# Fitting a nanobody to a SnoaL-like domain

How does a binder cover a surface where carboxylates, amides and hydrophobic side chains lie side by side? Burying nonpolar atoms is favorable, but polar groups stripped of water need new partners. A patch of strands and loops on our target, a bacterial SnoaL-like domain-containing protein, poses this problem to a nanobody.

Target sequence: MSLSKNHNIINNNTQIPLPIKLFVDFTNASDSKSFIDLFTEDAYLEDWGRTYLGREGASSWNQTDNIGQNSHFEIKSFKTNNQPDSYVLTVKVSGNGYNGTGDIAFTLKGNQIASMVIS

Starting nanobody: EVQLVESGGGLVQAGGSLRLFCAASGFTVSNYNDSWLRQAPGKRREWVALIDSDGSTIYADSVKDRFTISRDNAKNTVSLQMNSLKPEDTAIYFCARIVRTNSFSPGNIKRYWGQGTQVTVSS

Predicted complex (target, then binder):
């Protein structure tokens, strides 16, 4: 998946952190196992007011709203936030579920995703 | 300065009950949720229960029907009633608050942690 010398190297897409790049890549590859491993055990996920907790929550969301809906992401933009390790990714989503452009807010802990919020 | 302080931990025999409290202070934002997580020796921290701003709750399967999370807005506390305790419930219990800020769209959150309280359930 990664073409870098180091999995922590920010890619050429304006320094997108590796866990966020892999979030996109594993979704597009329908790799649910690798997708779930991106999250910390105490991760917090929120999608339009619905809350998903931990890796079990990430797995549930992935089945109902993401890879289980054959979602495909096209990155449109990426920016940092006013908080450490906090980012917003703008993606165009296609598939059997949601179709359209939206923002995903991430926070990271090391090389893992600590929170993901879609609104 | 914001602060979360847990209390109510201790030693209890299996089958017993314990009530944990988390006192919140210094928070000015009203859009938040409160939760309990726990970390057993040699294990990663896991979710136990969450209470959202509208009062809705989520429980881990392992504690469902035995634990109850509740909030007292007058005292700015959140509590965890733990019944039918098992040795597997032995852990450090952490209170957490997730604040939803308005510094940008609703995706901006900040998570605050207490220092934890020890619960030990003897067989």
């Amino acid at each position: 998946m990664s073409l870098s010398k180091n999995h922590n190297i920010i890619n050429n897409n304006t320094q997108i952190p590796l866990p966020i790049k892999l979030f996109v890549d594993f979704t597009n590859a329908s790799d649910s196992k690798s997708f779930i491993d991106l999250f910390t055990e105490d991760a917090y996920l929120e999608d339009w007011g619905r809350t998903y907790l931990g890796r079990e929550g990430a797995s549930s969301w992935n089945q109902t709203d993401n890879i289980g809906q054959n979602s495909h992401f096209e990155i449109k933009s990426f920016k940092t936030n006013n908080q450490p390790d906090s980012y917003v990714l703008t993606v165009k989503v296609s598939g059997n579920g949601y179709n359209g452009t939206g923002d995903i807010a991430f926070t990271l802990k090391g090389n893992q995703i600590a929170s993901m919020v879609i609104s | 300065e914001v602060q979360l302080v847990e209390s109510g931990g201790g030693l209890v025999q299996a089958g017993g009950s314990l009530r944990l409290f988390c006192a919140a202070s210094g928070f000015t934002v009203s859009n938040y949720n409160d939760s309990w997580l726990r970390q057993a020796p040699g294990k990663r921290r896991e979710w136990v229960a969450l209470i959202d701003s509208d009062g809705s709750t989520i429980y881990a399967d392992s504690v469902k029907d035995r634990f109850t999370i509740s909030r007292d807005n007058a005292k700015n506390t959140v509590s965890l009633q733990m019944n039918s305790l098992k040795p597997e419930d032995t852990a450090i219990y952490f209170c957490a608050r997730i604040v939803r800020t308005n510094s940008f769209s609703p995706g901006n959150i900040k998570r605050y942690w207490g220092q934890g309280t020890q619960v030990t359930v003897s067989s």

Numbering is sequential along each chain and follows no antibody scheme. Structures and outcomes alike are computed rather than measured, with each effect drawn from a comparison of predicted interfaces. Every step makes replacements in the nanobody and is judged against the best design so far.

## 1. R111→D

Q: What follows from reversing a charge in CDR3 with R111→D?

A: Predicted affinity decreases sharply. R111 forms a salt bridge with target D42 and hydrogen-bonds to its backbone. The variant has no reliable pose, plausibly because aspartate sets one negative charge against another.

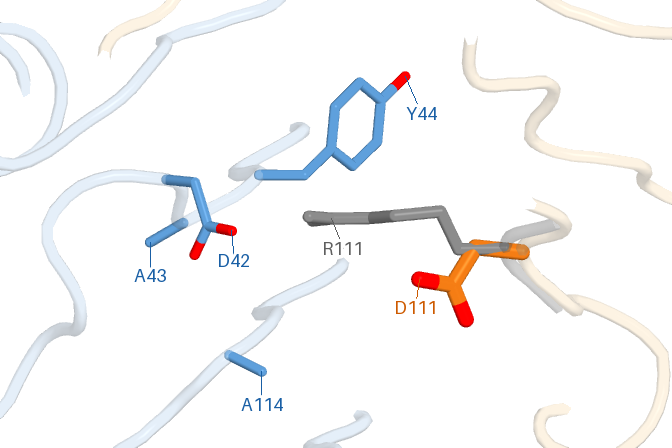
R111→D laid onto the earlier pose, with the old side chain gray, the new one orange, and target D42, A43, Y44 and A114 blue. The close-ups each come from a single predicted structure, whose polar contacts are dashed; some don't hold up in repeat predictions, and the text doesn't count them.

## 2. R111→Y

Q: And a neutral ring at the same position, R111→Y?

A: Again there is a large decrease in predicted affinity, and the nanobody cannot be placed with confidence. Tyrosine carries no negative charge, so losing arginine's bonds to target D42 may be damaging in itself.

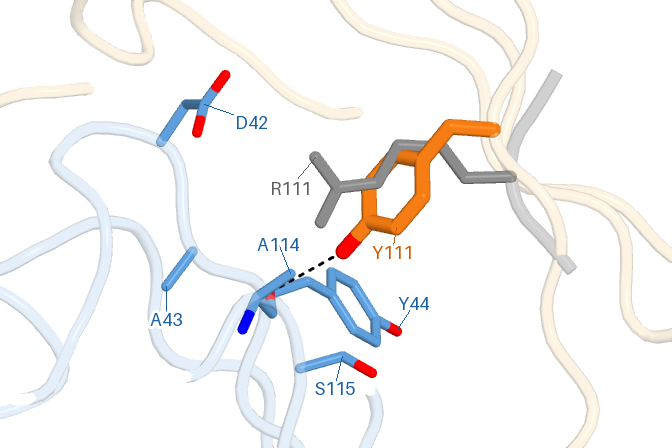
R111→Y beside target D42, A43, Y44, A114 and S115.

## 3. N108→I

Q: What does trading an amide for a hydrocarbon, N108→I, do in CDR3?

A: Predicted affinity increases, and I108 is carried forward. Both side chains only graze target loop residues N81 and Q83, so the contacts do not explain the gain.

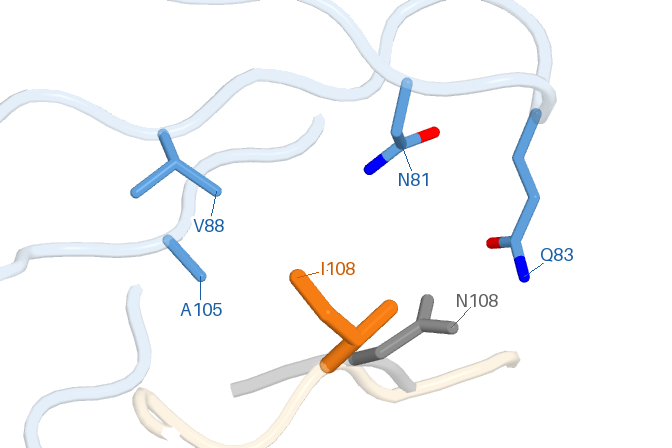
N108→I near target N81, Q83, V88 and A105.

## 4. D52→E

Q: How does one extra methylene in CDR2, D52→E, affect the design?

A: It greatly decreases predicted affinity. D52 merely brushes T51 on a target strand, yet the variant lacks a dependable pose. With charge unchanged, length may be at fault, though so faint a contact cannot establish that.

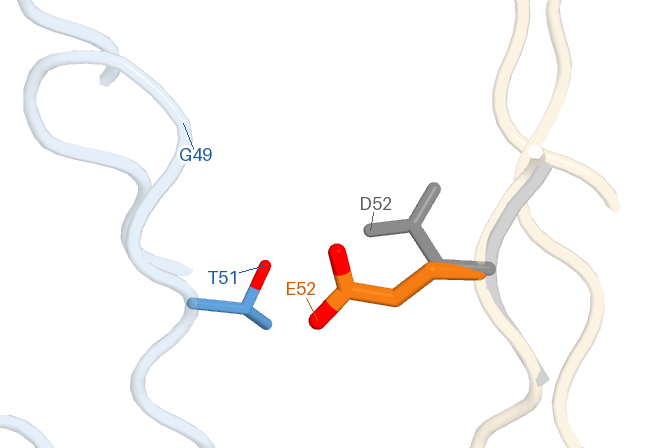
D52→E laid onto the earlier pose near target G49 and T51.

## 5. N33→F/R111→W

Q: Suppose CDR1 and CDR3 each receive an aromatic residue, N33→F/R111→W?

A: Predicted affinity decreases steeply. In the best design so far, N33 hydrogen-bonds to target Y44, while R111 pairs with target D42 and bonds to the backbones of D42 and A114. No convincing pose survives the two replacements, and their effects cannot be separated.

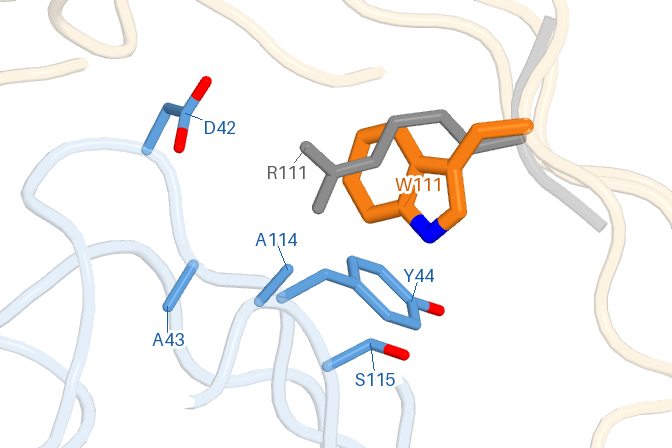
R111→W laid onto the earlier pose beside target D42, A43, Y44, A114 and S115.

## 6. I98→W

Q: What happens when I98→W enlarges a hydrophobic side chain in CDR3?

A: The result is a large decrease in predicted affinity. I98 rests against Y44 on a target strand, whereas the tryptophan variant finds no clear seat. The indole may be too bulky for that space.

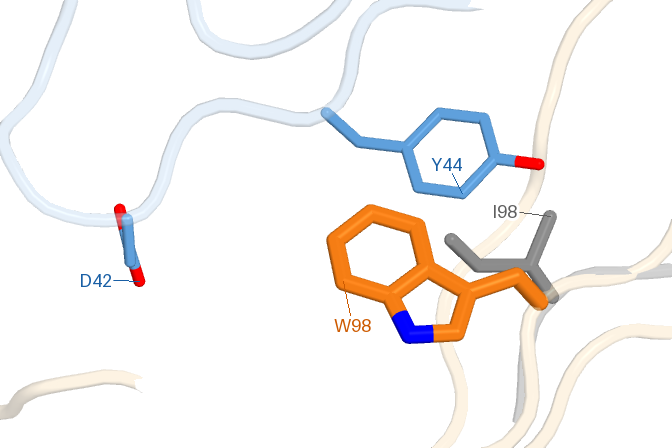
I98→W beside target D42 and Y44.

## 7. I108→F

Q: How does a ring compare with a branched chain in CDR3, with I108→F?

A: Predicted affinity is essentially unchanged. F108 lies against target Q83, which I108 only skims at this stage, but the closer contact brings no evident benefit. I108 stays.

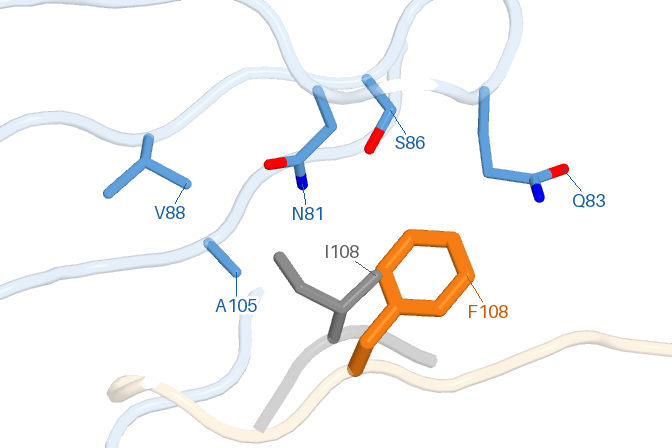
I108→F near target N81, Q83, S86, V88 and A105.

## 8. T101→L

Q: What comes of making CDR3 less polar with T101→L?

A: Predicted affinity increases, so L101 is kept. Neither residue touches the target consistently, but the nanobody's I109 gains packing against target S115. The effect may be indirect, through the shape of the loop.

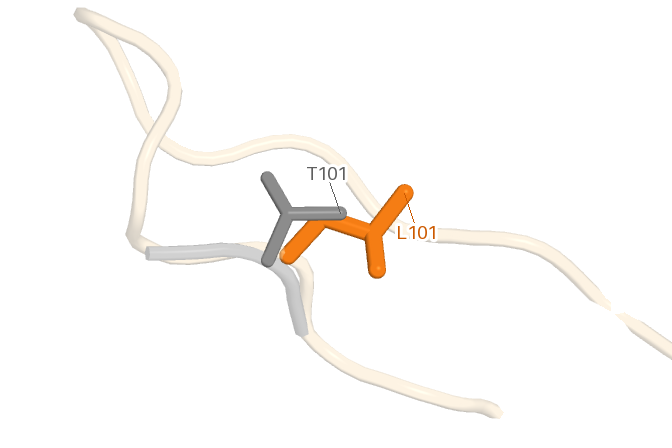
T101→L, with no target residue close enough to draw.

## 9. N33→M

Q: What if the CDR1 amide becomes a thioether, N33→M?

A: This decreases predicted affinity. M33 packs against target Y44 where N33 made a hydrogen bond, and the nanobody's R100 also loses its bond to Y44. That tyrosine seems to need polar partners as well as nonpolar cover.

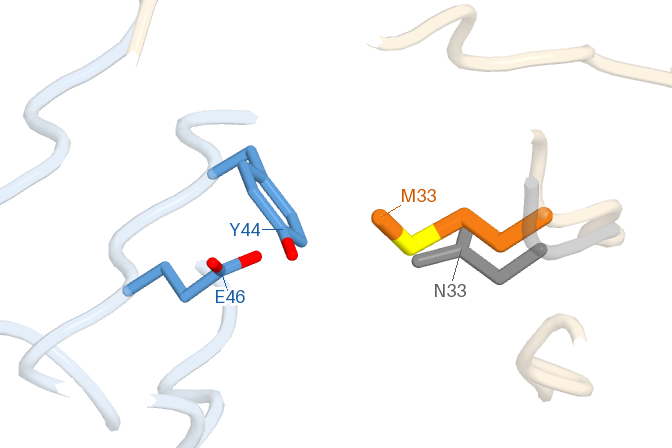
N33→M beside target Y44 and E46.

## 10. R111→F

Q: With I108 and L101 in place, how does R111→F fare?

A: Predicted affinity decreases. F111 leans on target Y44 but gives up the salt bridge to D42 and the bonds to the D42 and A114 backbones. Elsewhere, nanobody R45 gains a salt bridge to target D42, and nanobody L50 meets target T51. However, nanobody W47 and I109 lose packing on target A43 and S115 respectively, and nanobody R100 loses its bond to Y44. The new contacts apparently cannot make up the difference.

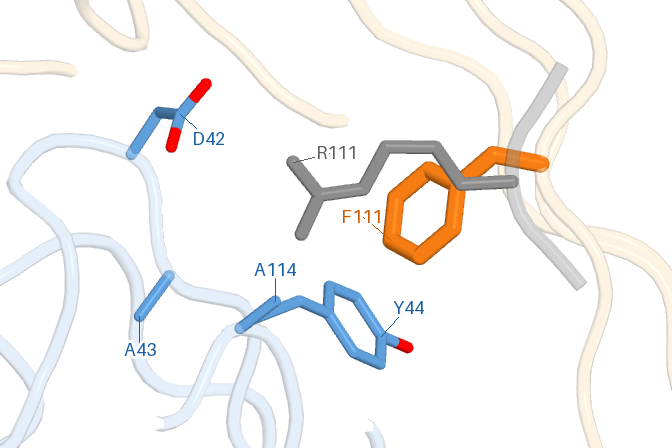
R111→F beside target D42, A43, Y44 and A114.

## 11. I98→F

Q: What about I98→F, which brings a ring smaller than tryptophan's?

A: Predicted affinity decreases greatly here too. Isoleucine's packing against target Y44 gives way to an uncertain pose. Both aromatic replacements suggest that this spot suits a compact aliphatic side chain.

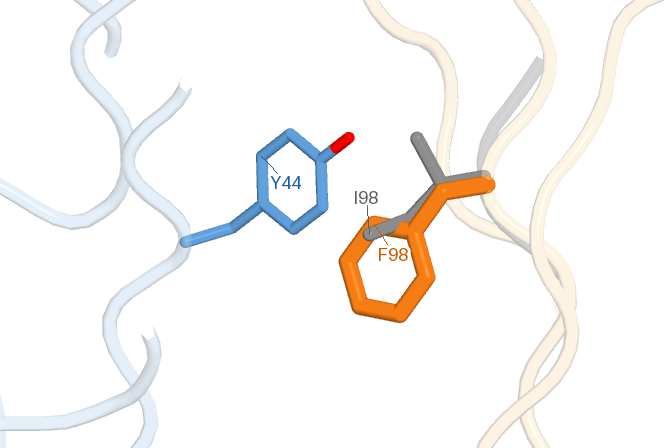
I98→F beside target Y44.

## 12. F104→Y/G107→Y

Q: What do two tyrosines in CDR3, F104→Y/G107→Y, change?

A: Together they increase predicted affinity, and both are carried forward. F104 scarcely reached target Q83, whereas Y104 hydrogen-bonds to it and packs against target N81. G107 only grazed target A105, V117 and S119. Y107 covers target E46, V117 and S119, hydrogen-bonds to E46, and makes a backbone hydrogen bond with S119.

Nanobody P106 also gains contact with target A105, although nanobody D52 now sits near the like-charged target E46. A ring tipped with a hydroxyl plausibly suits this mixed surface, but neither tyrosine can be credited alone.

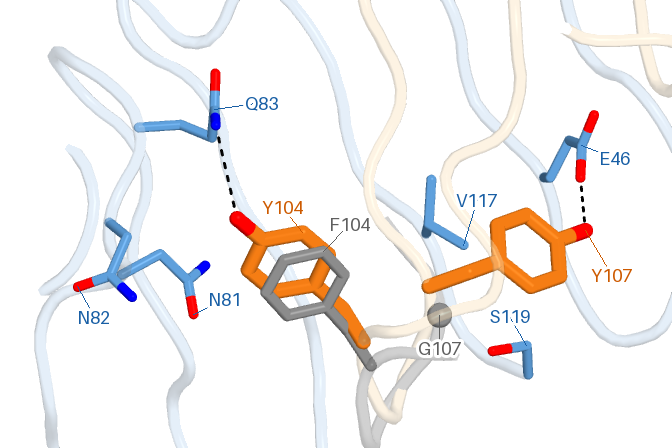
F104→Y/G107→Y among target E46, N81, N82, Q83, V117 and S119.

## 13. P106→N/Y107→A

Q: How does CDR3 respond to the neighboring replacements P106→N/Y107→A?

A: With a decrease in predicted affinity. P106 sits against target V88, D103 and A105, while N106 only brushes K79, V88 and D103. A107 retains just the packing on target V117, and nanobody Y104 loses its hold on target N81 and Q83. Lost contact probably outweighs any relief from separating nanobody D52 and target E46, though each replacement's share is unknown.

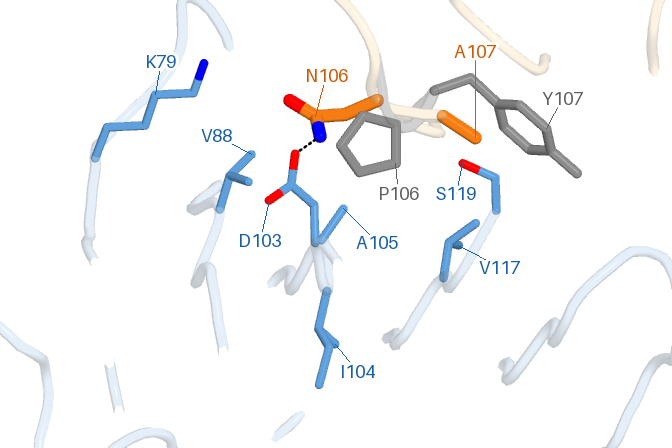
P106→N/Y107→A near target K79, V88, D103, A105, V117 and S119.

## 14. I109→A

Q: What is the effect of shortening a CDR3 side chain with I109→A?

A: Predicted affinity decreases sharply. I109 spans target strand residues Y44, S115 and V117. Alanine is probably too short to bridge them, and no trustworthy pose emerges.

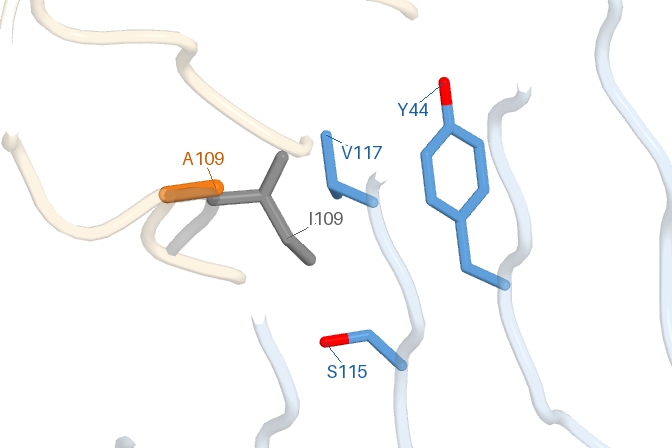
I109→A laid onto the earlier pose beside target Y44, S115 and V117.

## 15. K110→Q

Q: What happens if K110→Q removes a positive charge from CDR3?

A: Predicted affinity holds about level. Q110 hydrogen-bonds to target Q83, which lysine hardly contacts. The new bond may do little more than replace bonds to water, and K110 stays.

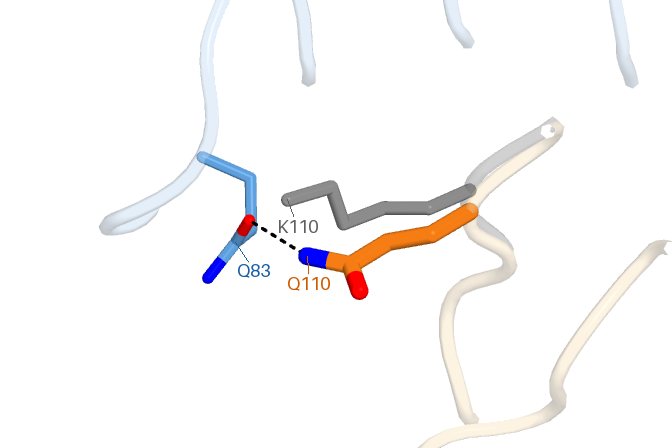
K110→Q beside target Q83.

## 16. I109→H

Q: How does a polar ring in CDR3, I109→H, compare with isoleucine?

A: It brings a large decrease in predicted affinity. H109 packs against target Y44, E46 and V117 but no longer S115. Nanobody Y107 loses both its packing and its hydrogen bond with target E46, and nanobody D52 is no longer close to that acid. Histidine may both fit the nonpolar patch poorly and disturb its neighbor.

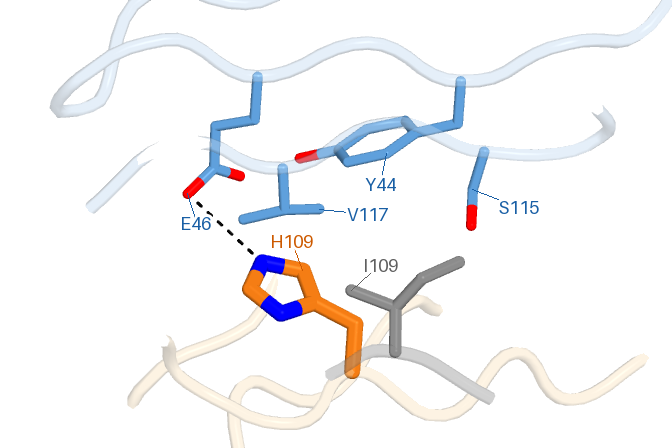
I109→H beside target Y44, E46, S115 and V117.

## What this target wants

The best design overall comes from step 12 and carries T101→L/F104→Y/G107→Y/N108→I. Its predicted affinity is far above that of the start, and its interface is modelled with confidence.

Final nanobody: EVQLVESGGGLVQAGGSLRLFCAASGFTVSNYNDSWLRQAPGKRREWVALIDSDGSTIYADSVKDRFTISRDNAKNTVSLQMNSLKPEDTAIYFCARIVRLNSYSPYIIKRYWGQGTQVTVSS

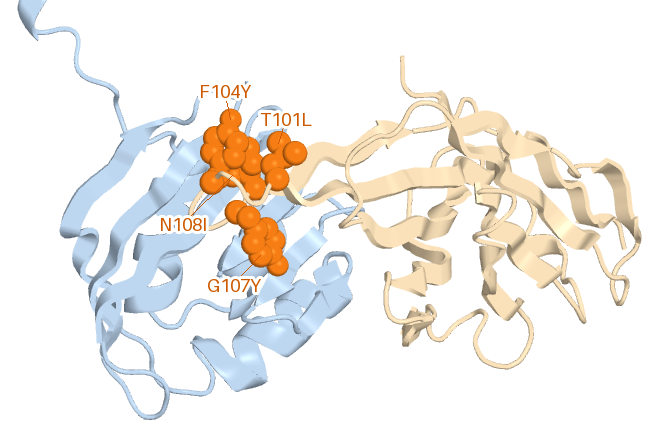
The final complex, with the target pale blue, the nanobody pale orange and side chains that differ from the start as orange spheres.

The predictions favor a binder organized around target D42, Y44 and E46. On the nanobody, R111 and R100 supply positive partners for the two acids, N33 and R100 hydrogen-bond to the tyrosine, and I98 and I109 pack against it. Nanobody W47, L50 and I58 cover target L53, and nanobody R45 also pairs with D42, although these four positions and R100 were never varied.

The predictions also favor a CDR3 that extends this contact, with tyrosines at 104 and 107 flanking P106, and aliphatic residues at 101 and 108 for less evident reasons. They weigh against acidic or aromatic residues at nanobody position 111, aromatic rings at 98, alanine or histidine at 109, methionine at 33 and glutamate at 52. Extra contact with target Q83 alone offers no clear gain in predicted affinity.